# Shaping a minibinder against a bacterial UPF0175 family protein

Target, a UPF0175 family protein: MNVFITLPDEIAAQLTSRWTDLPRRALESLAADAYRESVISGPQVQQLLGFSSRLELDSFLRRRRVFLGYSEQDLEADSQALDELLGEGL

Starting binder, 93 residues: MSELFEKRKDLEKKKIIQLLRKKGKEEDNENADIVEKLSNDELDEFFASKESLEFLKKKGIDTNSDNITAKEYVKMGVAVLADGGLLKKYLSQ

Predicted structure:
Amino acid sequence: MNVFITLPDEIAAQLTSRWTDLPRRALESLAADAYRESVISGPQVQQLLGFSSRLELDSFLRRRRVFLGYSEQDLEADSQALDELLGEGL
Amino acid sequence: MSELFEKRKDLEKKKIIQLLRKKGKEEDNENADIVEKLSNDELDEFFASKESLEFLKKKGIDTNSDNITAKEYVKMGVAVLADGGLLKKYLSQ
């Protein structure tokens, strides 16, 4: 399925002056919103955006601030795990 | 919710810096200084860059875990940052 969006010329010019790939930028915004609302899954975002690795997906989600369900308990667990990592050495 | 995850990002970045400085090589301290000045978004973008992904694959480090924990993220980050001038090369482009 193809989606067609009509943009007024002045707005389109302003967007393309800032963003080098407007179709890609629009697709990324759609994927992030759909993910935030639980319309599509993480694997579906990865498929839609063509990420070859989970790390790329995670970086995208981190930068778009769309990670779902992160609690104070999760933060405490992560803080403890990171402290243990320092004690283990690398 | 979003605020809590930003705290996780801050913890991850702080831990990466600490581990680099614990390694103690001049290059590790130089990279730690650079990371300290980067935003979390810039750091995330670097770790998912083509250069970082190619390095991680070459080292046999799995970038496809179902859930990349804070600990895994830090370990991948330190591995990428501890091996040569990859960050400096990335930033010079």
């Amino acid at each position: 399925m193809n989606v067609f969006i009509t943009l007024p010329d002045e707005i389109a010019a302003q967007l393309t002056s800032r963003w080098t790939d407007l179709p890609r930028r629009a697709l990324e915004s759609l994927a992030a919103d759909a993910y935030r609302e639980s319309v599509i899954s993480g694997p579906q975002v990865q498929q839609l955006l063509g990420f070859s690795s989970r790390l790329e997906l995670d970086s995208f989600l981190r930068r778009r601030r769309v990670f779902l369900g992160y609690s104070e308990q999760d933060l405490e667990a992560d803080s403890q795990a990171l402290d243990e990592l320092l004690g283990e050495g690398l | 919710m979003s605020e809590l995850f930003e705290k996780r990002k801050d913890l991850e970045k702080k831990k990466i810096i600490q581990l680099l400085r614990k390694k103690g090589k001049e290059e590790d301290n130089e990279n730690a200084d650079i990371v300290e000045k980067l935003s979390n978004d810039e750091l995330d973008e670097f770790f998912a860059s083509k250069e970082s992904l190619e390095f991680l694959k070459k080292k046999g480090i799995d970038t496809n875990s179902d859930n990349i924990t804070a600990k895994e993220y830090v370990k991948m980050g330190v591995a990428v940052l501890a091996d040569g001038g990859l960050l400096k090369k990335y930033l010079s482009q």

The site on the target has a hydrophobic spot at Leu55, a basic patch of Arg62, Arg63 and Arg65, a loop carrying Phe67 and Tyr70, and a C-terminal helix rich in leucines and acids. Binder helix 1 runs across the loop, basic patch and helix, while later binder segments surround target Leu55 and add contacts with the patch and helix.

Every structure and effect described here is a prediction, and none comes from experiment. Each variant is built on and compared with the reference, the best design so far. Mutations always refer to the binder.

## Binder helix 1 and the surroundings of target Leu55

Together, p.Leu4Asn, p.Arg8Tyr and p.Gln18Lys are expected to reduce affinity sharply. In the reference, binder Leu4 rests against target Tyr70, Ser71 and Glu72, and binder Arg8 pairs with target Asp78. The variant cannot be placed reliably, but losing both a hydrophobic side chain and a salt bridge is a plausible cause.

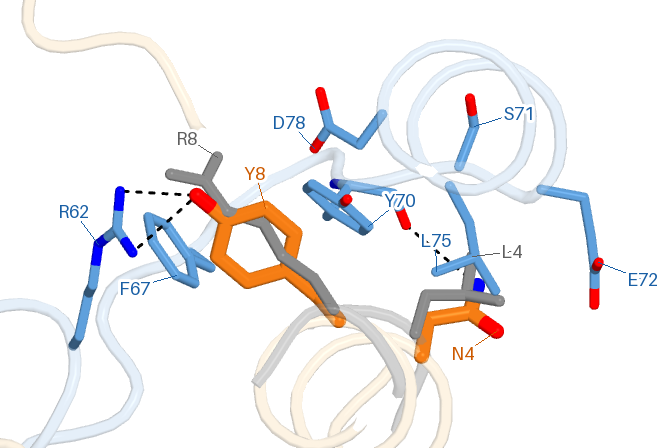
Mutations p.Leu4Asn and p.Arg8Tyr near target Arg62, Tyr70 and Asp78, with old side chains gray, new ones orange and target residues blue. Dashes in these pictures mark polar contacts in a single prediction; the text counts only contacts that most of the models share.

A large drop in affinity is also predicted for p.Arg8Lys, p.Ala48Lys and p.Met76Asp. The bound arrangement is uncertain. Lysine keeps the charge at binder position 8, whereas aspartate introduces one where binder Met76 touches target Leu55, probably a poor match for that nonpolar surface.

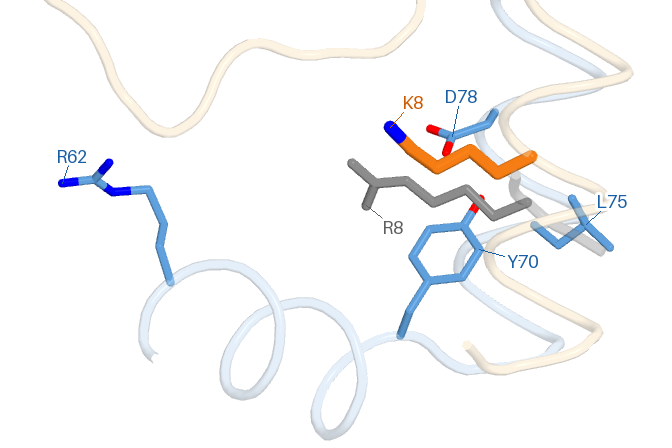
Mutation p.Arg8Lys among target Arg62, Tyr70, Leu75 and Asp78.

The variant with p.Leu4Glu, p.Glu6Pro and p.Glu12Ile is expected to reduce affinity greatly. No dependable complex emerges. The mutations remove binder Glu6 and Glu12, which pair with target Arg65 and Arg62 respectively, and proline may also distort helix 1.

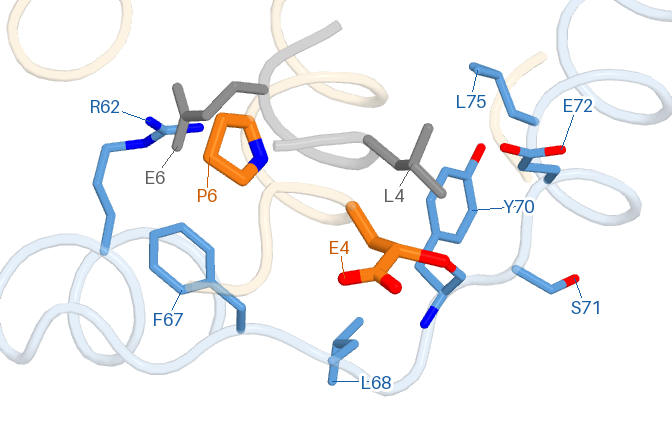
Mutations p.Leu4Glu and p.Glu6Pro near target Phe67, Tyr70 and Glu72.

Combining p.Lys7Arg, p.Leu53Phe and p.Ile68Val strongly reduces predicted affinity. Binder Lys7 meets target Leu75 in the reference, and binder Leu53 and Ile68 both touch target Leu55. Each mutation keeps its chemical class, so shape may matter, though there is no trustworthy structure to confirm this.

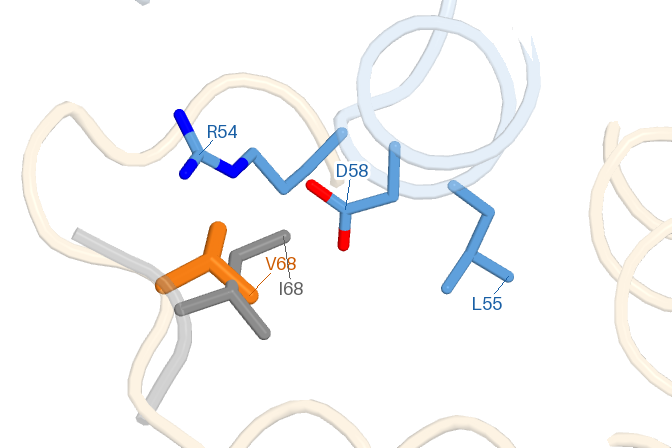
Mutation p.Ile68Val beside target Arg54, Leu55 and Asp58.

With p.Met1Leu, p.Ser2Tyr and p.Lys9Asp, affinity is expected to fall steeply. Binder Lys9 lies along target Arg62 and hydrogen-bonds to its backbone. Aspartate complements the local charge but is short and cannot donate that bond. This explanation is tentative, as the variant's placement is unresolved.

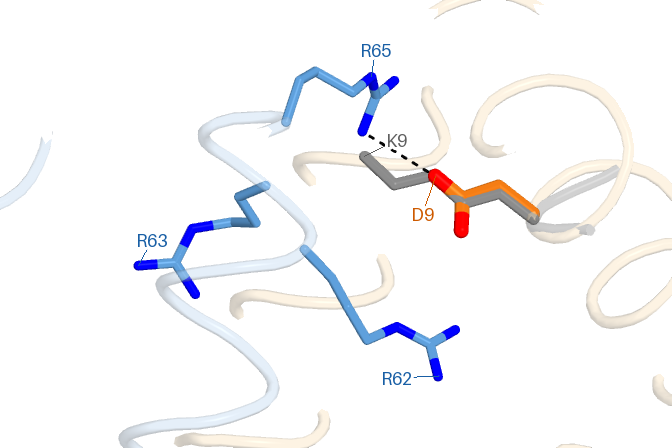
Mutation p.Lys9Asp facing target Arg62, Arg63 and Arg65.

## The target's C-terminal helix and neighbouring contacts

The set p.Lys9Arg, p.Lys15Tyr and p.Phe47Val is expected to enhance affinity, and it becomes the reference. Binder Arg9 keeps the bond to the backbone of target Arg62. Binder Tyr15 trades a salt bridge with target Asp83 for a hydrogen bond and still lies against target Leu82 and Leu86, which probably suit an aromatic ring. Binder Val47 settles against target Leu55, which phenylalanine only grazes. Any of these could contribute, and the gain comes despite a lost salt bridge from binder Lys71 to target Glu88.

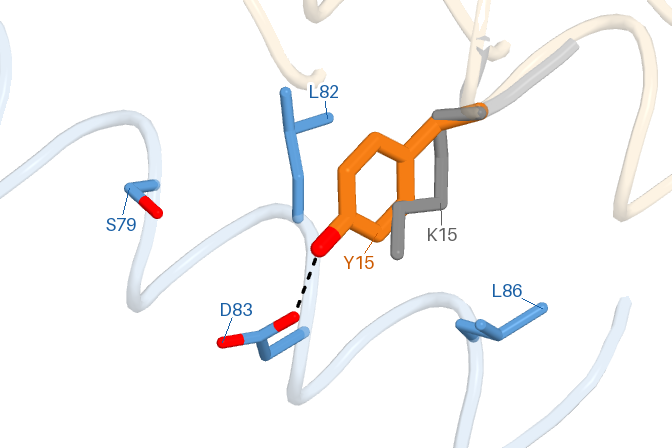
Mutation p.Lys15Tyr beside target Leu82, Asp83 and Leu86.

On this background, p.Phe5Glu, p.Lys22Arg and p.Val74Ile reduce predicted affinity. Binder Glu5 gains a salt bridge with target Arg62 but lets go of target Tyr70. Binder Ile74 loses target Leu85, and binder Arg8 no longer pairs with target Asp78. The new charge pair apparently fails to offset these losses.

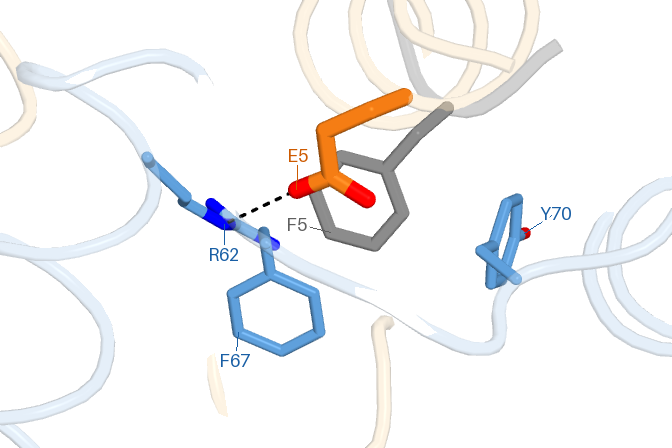
Mutation p.Phe5Glu among target Arg62, Phe67 and Tyr70.

Introducing p.Leu4Lys, p.Leu19Arg and p.Ala48Ser is expected to reduce affinity severely. Binder Leu19 normally nestles among target Leu85, Leu86 and Leu90. The new contacts cannot be assigned, but charges here and beside target Tyr70 would likely be costly to bury.

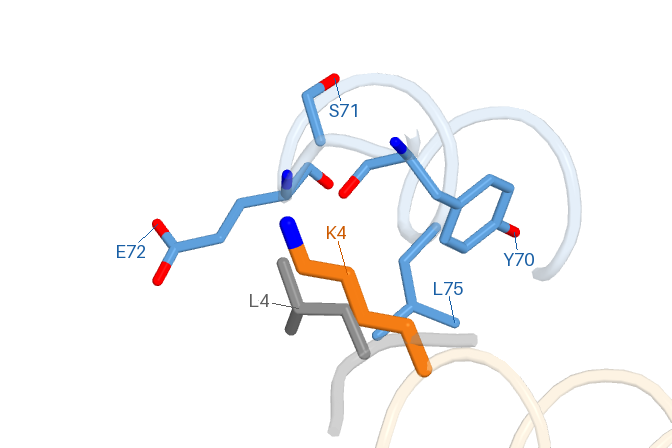
Mutation p.Leu4Lys, overlaid on the reference pose, near target Tyr70, Ser71 and Glu72.

Predicted affinity is essentially unchanged by p.Met1Tyr, p.Tyr15Leu and p.Gln18Ile, so the reference stays. Binder Tyr1 loses a backbone hydrogen bond with target Arg65, and binder Ile18 only brushes target Leu86. Binder Leu15 gives up target Asp83 but touches target Leu82, Leu85 and Leu86, suggesting that nonpolar contact can serve here.

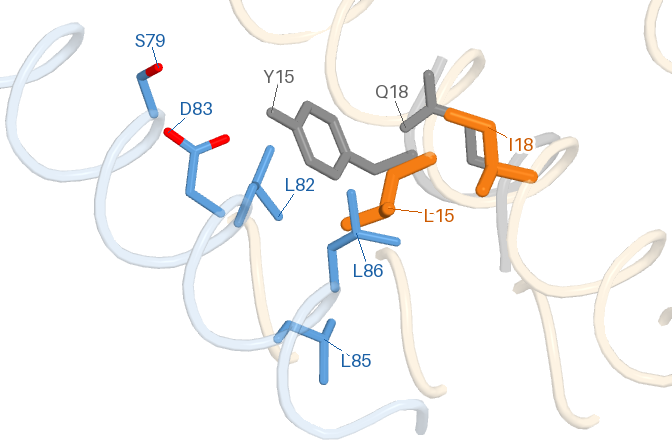
Mutations p.Tyr15Leu and p.Gln18Ile along target Leu82, Asp83, Leu85 and Leu86.

For p.Ala48Ser, p.Lys57Met and p.Ala70Phe, the expectation is a large reduction in affinity. Binder Ser48 adds a hydrogen bond to target Ser59, binder Phe70 adds contact with target Leu82, and binder Met57 loses only a glancing touch on target Ser52. These contacts do not explain the result.

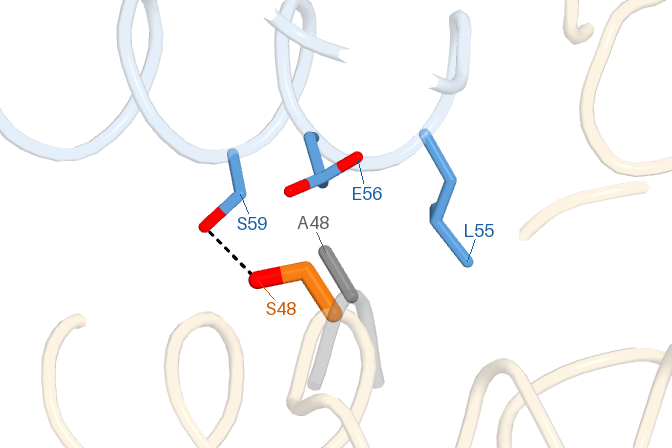
Mutation p.Ala48Ser near target Leu55, Glu56 and Ser59.

Mutations p.Glu6Arg, p.Leu19Met and p.Thr63Arg are expected to reduce affinity. Binder Met19 loses target Leu90. Binder Thr63 makes backbone hydrogen bonds with target Arg54 and Leu55 that vanish with arginine, as does the bond from binder Asn64 to target Arg54. A side chain may thus matter by holding a loop in shape.

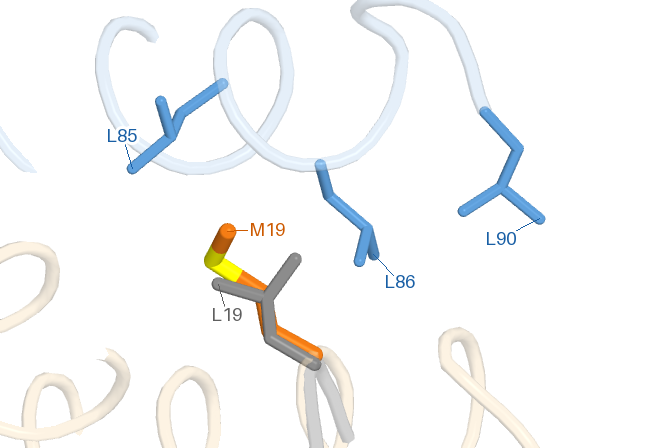
Mutation p.Leu19Met among target Leu85, Leu86 and Leu90.

## The target's aromatic loop and basic patch

A variant carrying p.Leu4Ile, p.Phe5Tyr and p.Leu53Pro has greatly reduced predicted affinity. Binder Ile4 keeps leucine's partners and adds target Leu75, but binder Tyr5 loses target Tyr70 and binder Pro53 loses target Glu56. Proline lacks a backbone NH and may unsettle binder helix 4.

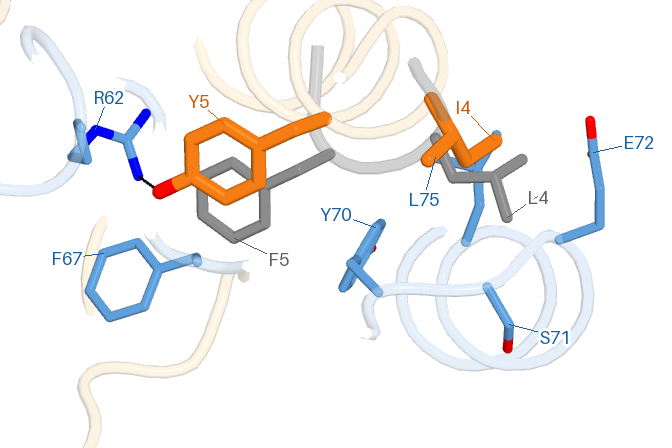
Mutations p.Leu4Ile and p.Phe5Tyr near target Phe67, Tyr70 and Leu75.

When p.Phe5Tyr comes with p.Val47Thr and p.Lys71Ile, the set is expected to reduce affinity. Here binder Tyr5 retains phenylalanine's partners, so the cause may lie elsewhere. The more polar binder Thr47 scarcely reaches target Leu55, binder Tyr73 loses that leucine, and binder Ile71 shifts from target Leu85 to Ala81 and Leu82.

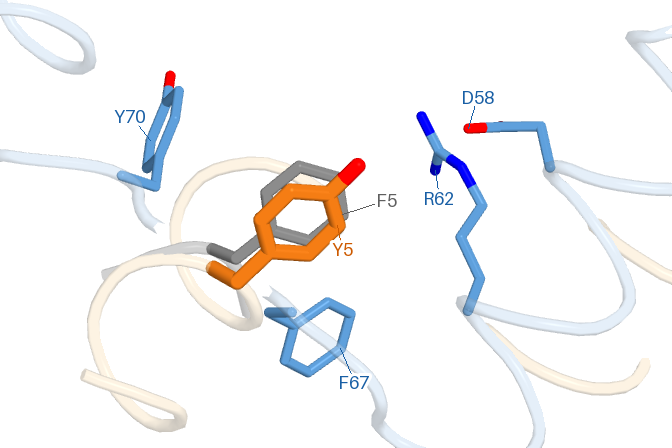
Mutation p.Phe5Tyr beside target Asp58, Arg62, Phe67 and Tyr70.

Together, p.Phe5Met, p.Asn40Leu and p.Asp83Ser are expected to enhance affinity, and all are carried into the new reference. Binder Met5 touches target Arg62, Phe67 and Tyr70, as phenylalanine does, perhaps fitting more easily through its flexibility. Binder positions 40 and 83 make no lasting target contact before or after, but could act through the fold. The contacts leave the source of the gain open.

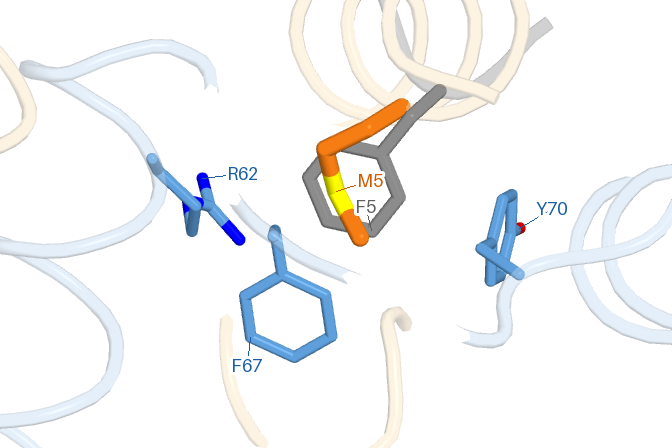
Mutation p.Phe5Met among target Arg62, Phe67 and Tyr70.

Adding p.Leu4Val, p.Glu45Asp and p.Ser65Gln reduces predicted affinity. Binder Val4 retains leucine's partners, and binder Asp45 gains a salt bridge to target Arg63. However, binder Arg8 loses its pairing with target Asp78 and binder Arg9 its bond to the backbone of target Arg62, which may outweigh the additions.

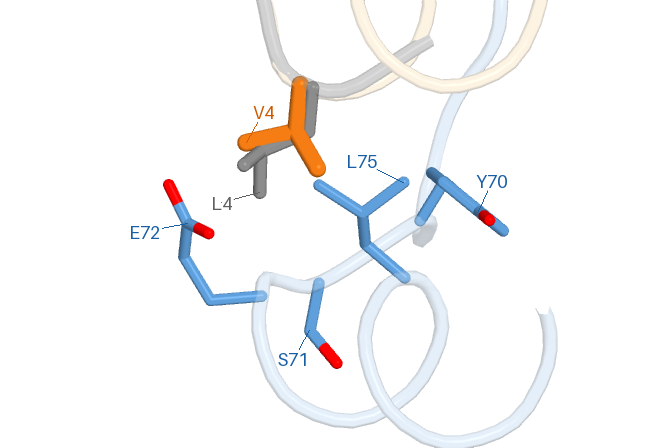
Mutation p.Leu4Val beside target Tyr70, Ser71, Glu72 and Leu75.

The combination of p.Met5Phe, p.Asp44Trp and p.Lys71Trp is expected to reduce affinity sharply. Binder Asp44 pairs with target Arg62 and hydrogen-bonds through its backbone to target Ser59, and bulky tryptophan does neither. Binder Phe5 misses target Tyr70 here, but earlier references accommodate phenylalanine, so the tryptophans seem the likelier cause of so large a loss.

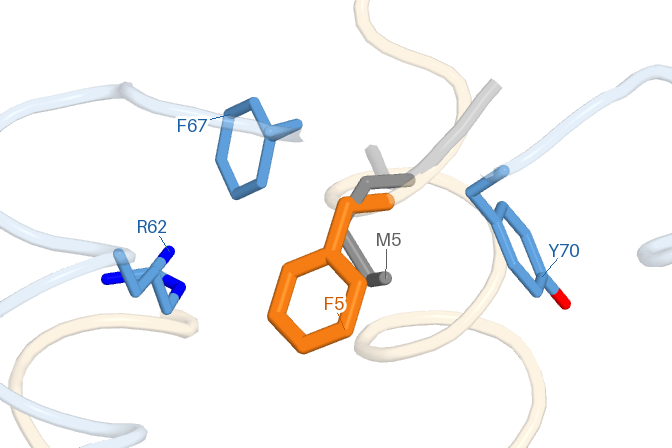
Mutation p.Met5Phe among target Arg62, Phe67 and Tyr70.

## The whole interface

The best design carries p.Phe5Met, p.Lys9Arg, p.Lys15Tyr, p.Asn40Leu, p.Phe47Val and p.Asp83Ser. Its interface is modelled with confidence, and its expected affinity is greatly enhanced over the start.

Final binder: MSELMEKRRDLEKKYIIQLLRKKGKEEDNENADIVEKLSLDELDEFVASKESLEFLKKKGIDTNSDNITAKEYVKMGVAVLASGGLLKKYLSQ

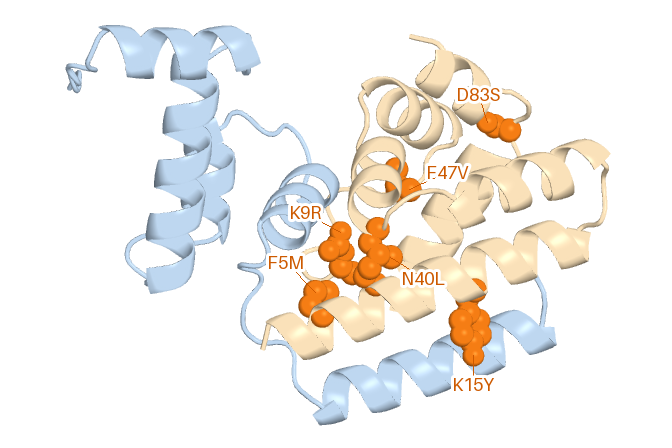
The final complex, with the target pale blue, the binder pale orange and side chains that differ from the start as orange spheres.

Because the mutations come in groups, preferences at single positions remain inferences. Against the target's aromatic loop, the predictions favor binder Leu4 and a nonpolar residue such as methionine at position 5. Every variant replacing Leu4 fares worse. Along the target's C-terminal helix, they favor tyrosine or leucine at binder position 15, with Leu19, Val74 and a small Ala70. Target Leu55 is best served by a largely hydrophobic surround of binder Val47, Ala48, Leu53, Ile68, Tyr73 and Met76, with the backbone of binder Thr63 bonded alongside.

The predictions also favor particular polar partners: binder Glu6, Glu12, Asp41 and Asp44 opposite the basic patch, binder Arg8 paired with target Asp78, and a long hydrogen-bond donor at binder position 9. They argue against charges at hydrophobic contacts, proline in interface helices, bulk at binder position 44, and new salt bridges gained at the expense of existing packing and hydrogen bonds.